The target is an RNA-binding protein KhpB N-terminal domain-containing protein from unclassified Candidatus Omnitrophota, possibly a single domain of it: MEDSKNNCPQSGKLTSVETEGKTPQEAIKKALSTLGVARREVEVKILSEEEKGLFGMEGARPAKVRVTLRKNKKA

The starting binder is an antibody Fv: VH: EVQLQESGPSLVKPSQTLSLTCSVTGDSKTGQALNWIRKFPGNKLEYMGYIDQRGHTYYNPSLKSRISITRDTSKNQYYLQLNSVTTEDTATYYCAREDYILDKTYWGQGTTLTVSS VL: DVLMTQTPLSLPVSLGDQASISCRSSQSLIDDIGENQLEWYLQKPGQSPKLLIYKASNRASGVPDRFSGSGSGTDFTLKISRVEAEDLGVYYCFQTKTKLSTFGAGTKLELK

A model of the two together, with the target as the first chain:
């Protein structure tokens, strides 16, 4: 299809990704880079927020997010 | 460092089709999302649309019947086509890209298009 | 469409003055994680727009701390604590919450 050559949707590629980071914002940045889309193209769910090593545990617990591409993006 | 540069004609006649190219260099990944923006005489900015990594596009509804944004990922080039131009399409055209990791926005230098008989 | 209303459209100042520019949106710019998707740009003559502020209040890299952004939801303000000559130009607010991102009409900061 001629239009698929220049608008080559990556069918079967990631439409949702879960990422971790020091903060939810860092995790979101990683997800956007992985998906290759603008912030406005996704929905974000914070799965867990970061936790500092409050009880002397080694390393802080990372934040985790799920970032999902919004549907119905036909041009 | 990522650099963007627009190229294309500086003069187009009414009813013709404008075709512009945005060339991207210094990119660690090809095929990333890219936006087109224009500035009218009088300094009003208008967001025209974008193409994302998957090749999906979104267009400003005011332009939807006339605009096409495409790309060639092997050349890391992006293209703007605007059909049936009028003198009201006279503007400076920019391509731009957000970098969410670095919290930056990269803009080309802009290319000025005049639509005149 | 999200309408972005900037006031004033022209702001004459003397060097050293404080400047304040208002931007109001026709709908809330708070996203699904509670962040304001509002940016401020400065465009000097002959240059491309340059990002000053993102997410309403964060200064972009290299932006002097005399620039500050504030506000939330629909009402936003950019302040310049002491205007310098290199600050002159046109300031735009820009919302990135919706698919159709929209600019304010611009505020020209110019000498009296």

Binder residues carry the prefix H: (heavy chain) or L: (light chain) and are numbered sequentially along each chain; target residues have no prefix. Every structure and binding outcome here comes from computation, not experiment.

The site runs from a helix bearing Q25, I28, K29, L32 and S33, through a loop at G36 to A38, to the charged stretch R39, R40 and E41 and a strand bearing V44 and I46. Each trial alters the baseline, the best design so far.

## Trial 1: H:Y50N

In CDR-H2, H:Y50 lies against E41 and hydrogen-bonds to it. H:Y50N is predicted to keep affinity at about the baseline level and is not retained. Asparagine preserves the hydrogen bond without the ring's packing. The pose shifts, trading heavy-chain contacts at S33, G36 and L69 for light-chain contacts at R40, R70 and N72, which may offset the loss.

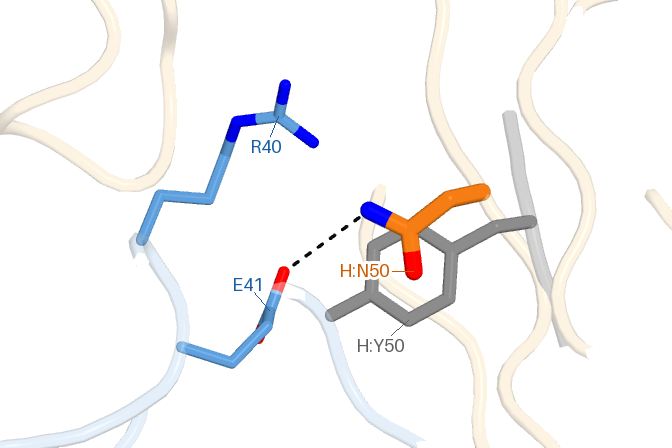
H:Y50N beside R40 and E41, with the old side chain in gray, the new one in orange and target residues in blue. The close-ups each come from a single predicted structure, whose polar contacts are dashed; a bond that most other predictions lack is treated as absent in the text.

## Trial 2: L:K99R

L:K99, in CDR-L3, only grazes R40, K71 and N72. L:K99R renders the modelled binder stickier toward the target and enters the baseline. Arginine forms a salt bridge with E41 and a hydrogen bond to N72. Since the charge is unchanged, the gain in this setting probably reflects the reach and broader bonding surface of the guanidinium group.

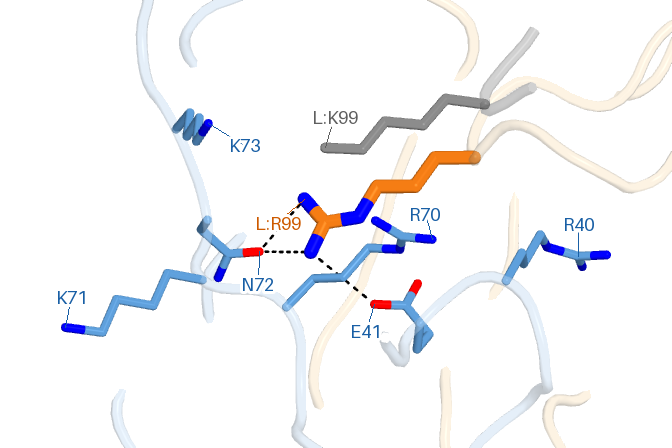
L:K99R with R40, E41 and R70 through K73.

## Trial 3: H:L34W

H:L34, in CDR-H1, has no lasting contact with the target. Given H:L34W, the variant is expected to surpass the baseline in binding, and it is carried forward. Tryptophan makes no lasting contact either. Elsewhere, H:R54 gains a hydrogen bond to the L35 backbone, while those from L:R99 to N72 and L:S101 to R40 disappear. The contacts do not clearly explain the gain; an indirect effect on loop shape is possible.

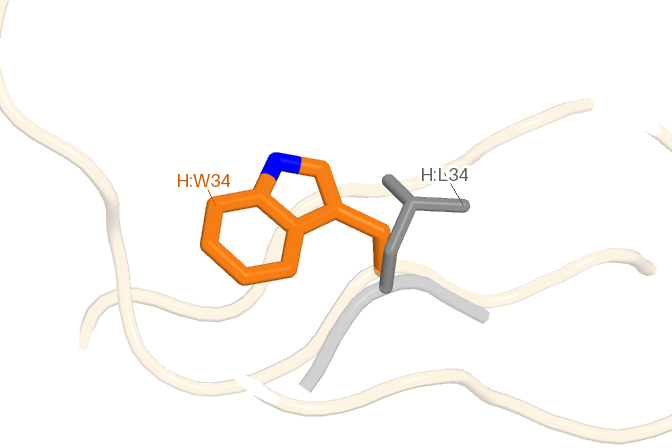
H:L34W, with no target residue near enough to be drawn.

## Trial 4: H:Y100H/L:S101K

H:Y100, in CDR-H3, nestles against L32, A38 and R39, whereas L:S101, in CDR-L3, merely brushes R40. With H:Y100H/L:S101K, predicted binding deteriorates sharply, and the baseline stands. The variant cannot be placed reliably on the target, so its contacts are unknown. Histidine offers a smaller, more polar ring, and lysine brings positive charge toward R40, but this trial cannot separate their effects.

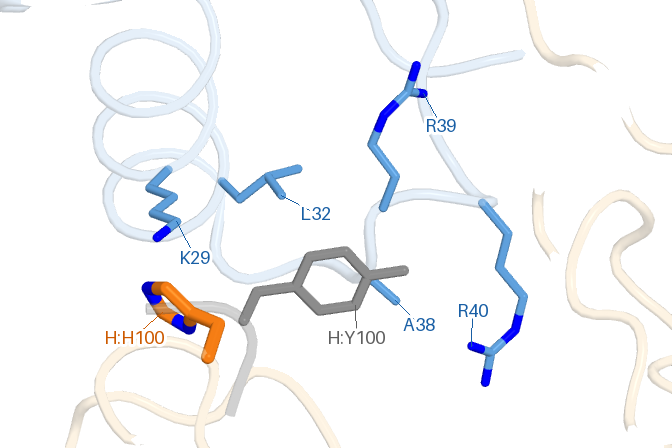
H:Y100H laid onto the earlier design's pose, with K29, L32, A38, R39 and R40.

## Trial 5: H:N35D/L:D32L

H:N35, in CDR-H1, hydrogen-bonds to R40. L:D32, in CDR-L1, forms a salt bridge with R39, rests against V44 and hydrogen-bonds to its backbone. H:N35D/L:D32L lowers predicted affinity and is set aside. H:D35 gains a salt bridge with R40, but L:L32 can make neither of the aspartate's polar bonds and scarcely reaches V44. That loss plausibly outweighs the new bridge, although neither replacement is tested alone.

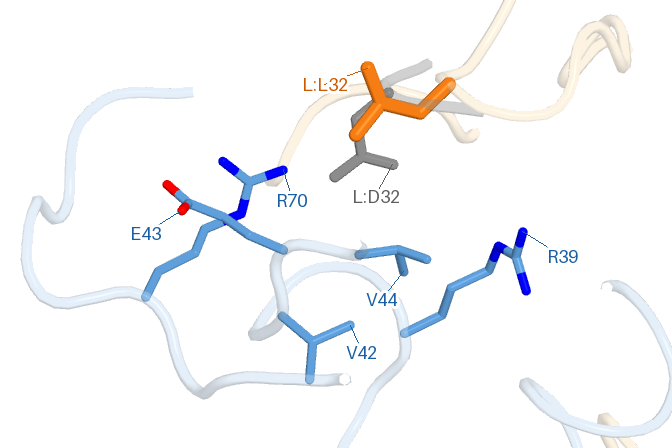
L:D32L with R39, V42, E43, V44 and R70.

## Trial 6: H:D52N/L:Q37W

H:D52, in CDR-H2, sits against V37, while L:Q37, in CDR-L1, makes no persistent target contact. H:D52N/L:Q37W makes the binder stickier in the prediction, and both replacements join the baseline. H:N52 keeps the V37 contact and hydrogen-bonds to E41, whose negative charge lay close to the aspartate's in the starting design. L:W37 packs against R39, and H:R54 settles onto L35 and G36, while L:R99 loses its salt bridge with E41. Relief of repulsion and added aromatic packing could each help; the credit cannot be divided.

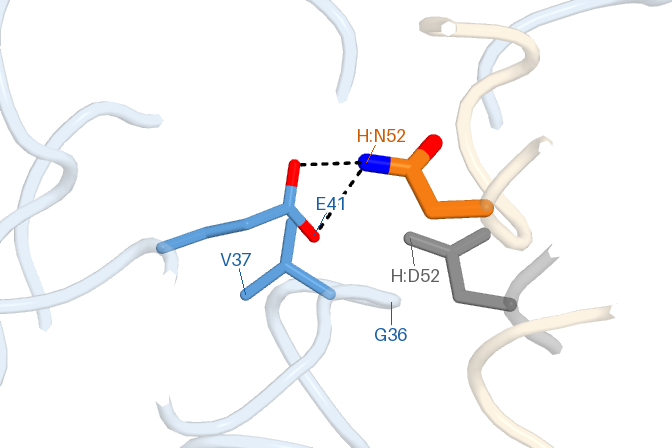
H:D52N with G36, V37 and E41.

## Trial 7: L:R99D

L:R99 now only skims R40, R70 and N72. Given L:R99D, the variant is expected to bind about as well as the baseline, which keeps its arginine. Aspartate finds a salt bridge with K73. The indifference to charge reversal suggests that this position has become peripheral now that H:N52 engages E41.

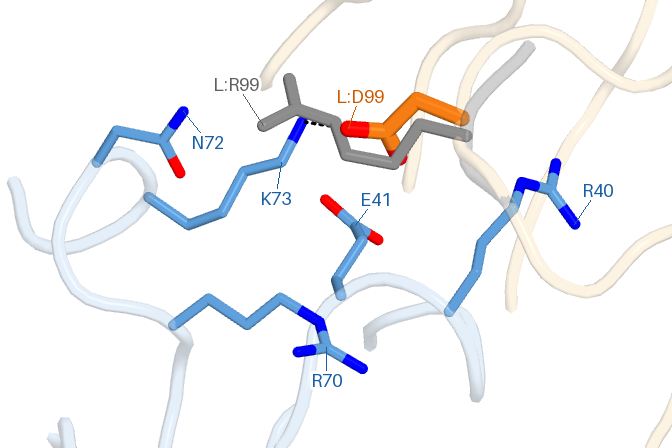
L:R99D with R40, E41, R70, N72 and K73.

## Trial 8: L:I33W

L:I33, in CDR-L1, fits against the hydrophobic cluster of I28, V44 and I46. Predicted binding deteriorates with L:I33W, so isoleucine stays. Tryptophan keeps I46 but exchanges I28 and V44 for P24 and Q25, and neighboring L:D32 loses its R39 salt bridge and V44 packing. The ring appears too bulky for this spot, disturbing the residue next door.

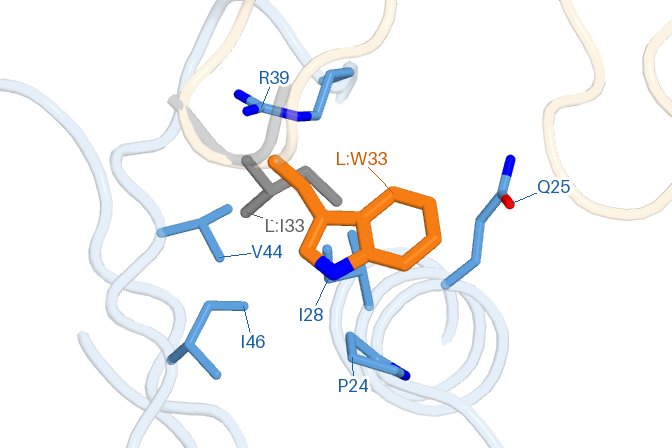
L:I33W with P24, Q25, I28, R39, V44 and I46.

## Trial 9: L:R99K

L:R99K restores the original lysine where arginine lightly touches R40, R70 and N72. The replacement keeps computed affinity near baseline and is not adopted. Lysine lies against E41 without forming a salt bridge. Arginine's earlier advantage seems to have depended on contacts that later baselines lost.

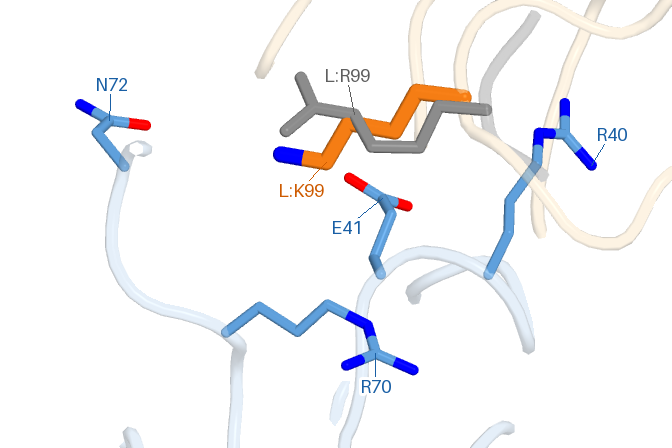
L:R99K with R40, E41, R70 and N72.

## Trial 10: L:S101G

L:S101 has only a glancing contact with R40. L:S101G leaves the modelled binder about as sticky as before, and serine is kept. Glycine has no lasting target contact. H:Y58 gains a hold on E41 while packing at K29, L35 and G36 is lost, changes that may cancel. The serine side chain itself appears dispensable.

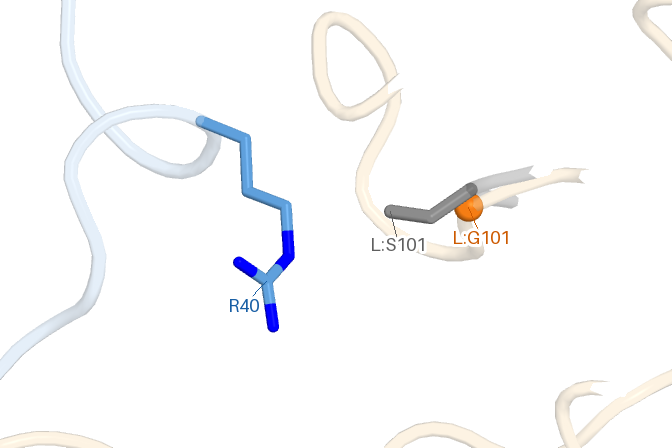
L:S101G beside R40.

## Trial 11: L:S101A

L:S101A removes just the hydroxyl from the serine bordering R40. This variant is expected to roughly equal the baseline in binding and does not displace it. Alanine makes no sustained target contact, and the rest of the interface holds, again suggesting that the hydroxyl contributes little.

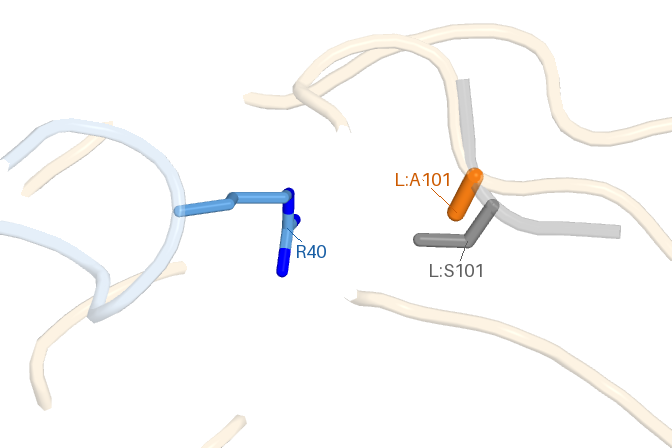
L:S101A beside R40.

## Trial 12: L:R99E

L:R99E puts a glutamate in place of the arginine at the fringe of R40, R70 and N72. Predicted binding persists essentially unchanged, and the baseline stands. Glutamate comes close to the like-charged E41 without evident cost, perhaps because solvent screens the repulsion at the interface edge.

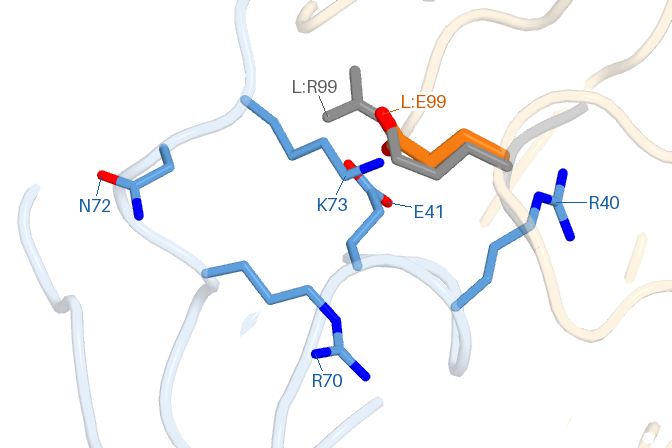
L:R99E with R40, E41, R70, N72 and K73.

## Trial 13: L:R99H

L:R99H exchanges the same arginine, with its faint contacts to R40, R70 and N72, for histidine. Predicted affinity stays around baseline, and the replacement is not kept. Histidine and H:Y58 both meet E41, with H:Y58 adding a hydrogen bond, while packing at S33, L35 and G36 lapses. This baseline seems to accept basic, acidic and aromatic side chains here alike.

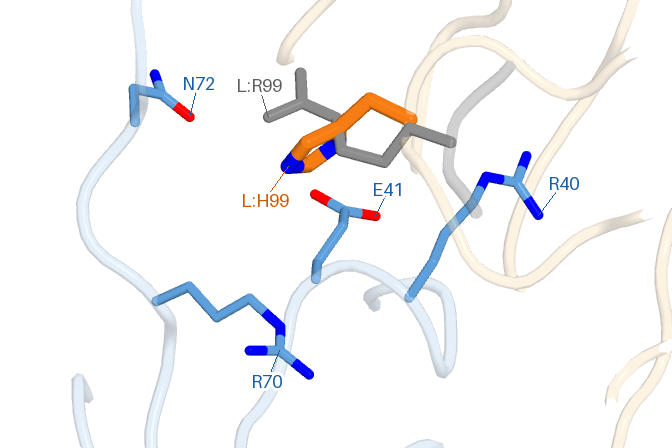
L:R99H with R40, E41, R70 and N72.

## Trial 14: L:S101K

L:S101K, now on its own, replaces the serine that brushes R40. It renders the binder less sticky in the prediction and is dropped. Lysine presses against the like-charged R40, while H:Y100 loses its hydrogen bond to the R39 backbone and H:I101 leaves S33. Since glycine and alanine are tolerated, added charge or bulk is the likely cause. The decline is milder than in trial 4, suggesting that H:Y100H also contributed there, although the baselines differ.

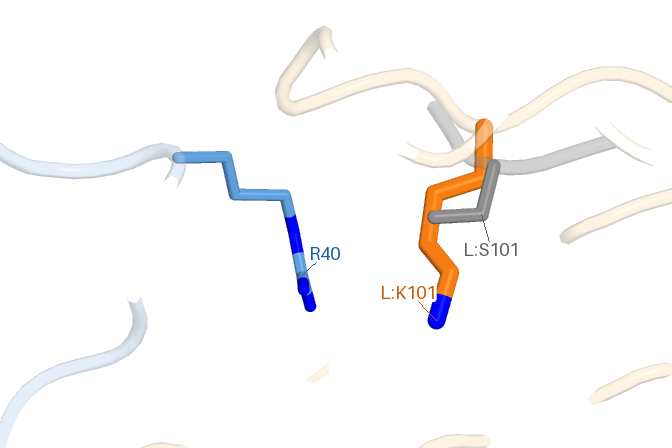
L:S101K beside R40.

## Trial 15: H:I101W/L:T98N

H:I101, in CDR-H3, rests on K29 and S33, and L:T98, in CDR-L3, hardly reaches R40. Given H:I101W/L:T98N, the variant is expected to about match the baseline in binding, and neither replacement is retained. Tryptophan lies against K29 and K30, L:N98 remains marginal, and H:Y100 gains a hydrogen bond to R40. The helix surface seems open enough for a larger ring, with no net benefit for the pair.

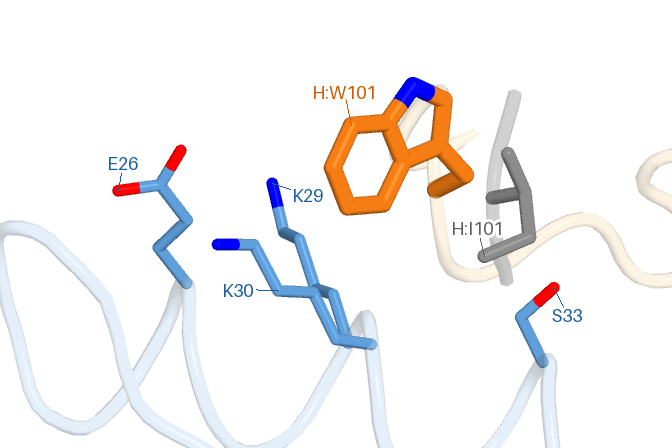
H:I101W with E26, K29, K30 and S33.

## The final design

The overall best design emerges from trial 6 and carries H:L34W/H:D52N/L:Q37W/L:K99R. It is predicted to bind far better than the start, with moderate confidence in the modelled interface.

Its sequence is: VH: EVQLQESGPSLVKPSQTLSLTCSVTGDSKTGQAWNWIRKFPGNKLEYMGYINQRGHTYYNPSLKSRISITRDTSKNQYYLQLNSVTTEDTATYYCAREDYILDKTYWGQGTTLTVSS VL: DVLMTQTPLSLPVSLGDQASISCRSSQSLIDDIGENWLEWYLQKPGQSPKLLIYKASNRASGVPDRFSGSGSGTDFTLKISRVEAEDLGVYYCFQTKTRLSTFGAGTKLELK

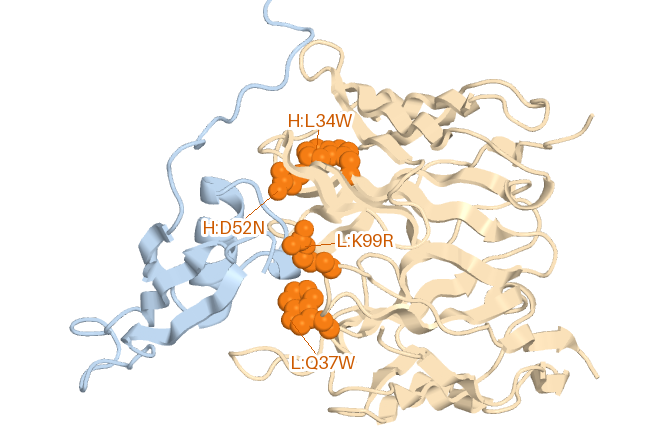
The final complex, with the target in pale blue, the binder in pale orange and side chains that differ from the start as orange spheres.

## What the target wants

The predictions favor acidic partners for the target's basic residues: L:D31 and L:D32 for R39, H:E98 for R40 and H:D103 for K29. Most of these are inferred from contacts rather than tested by replacement. H:N35 and H:Y47 also hydrogen-bond to R40, while E41 is served by the neutral donors H:Y50 and H:N52.

For packing, they favor a compact hydrophobic side chain at L:I33 against I28, V44 and I46, and a large aromatic ring at H:Y100 against L32, A38 and R39. H:Q53 and H:R54 hold the backbone around G36. Tryptophan helps at H:34, apparently indirectly, and L:W37 covers R39 as part of a favorable pair with H:N52.

In the final design, L:99 accepts varied side chains, and L:101 accepts small, uncharged ones. The predictions argue against lysine beside R40 and tryptophan at L:33 and, less certainly because the evidence comes from paired replacements, against giving up L:D32 or H:Y100.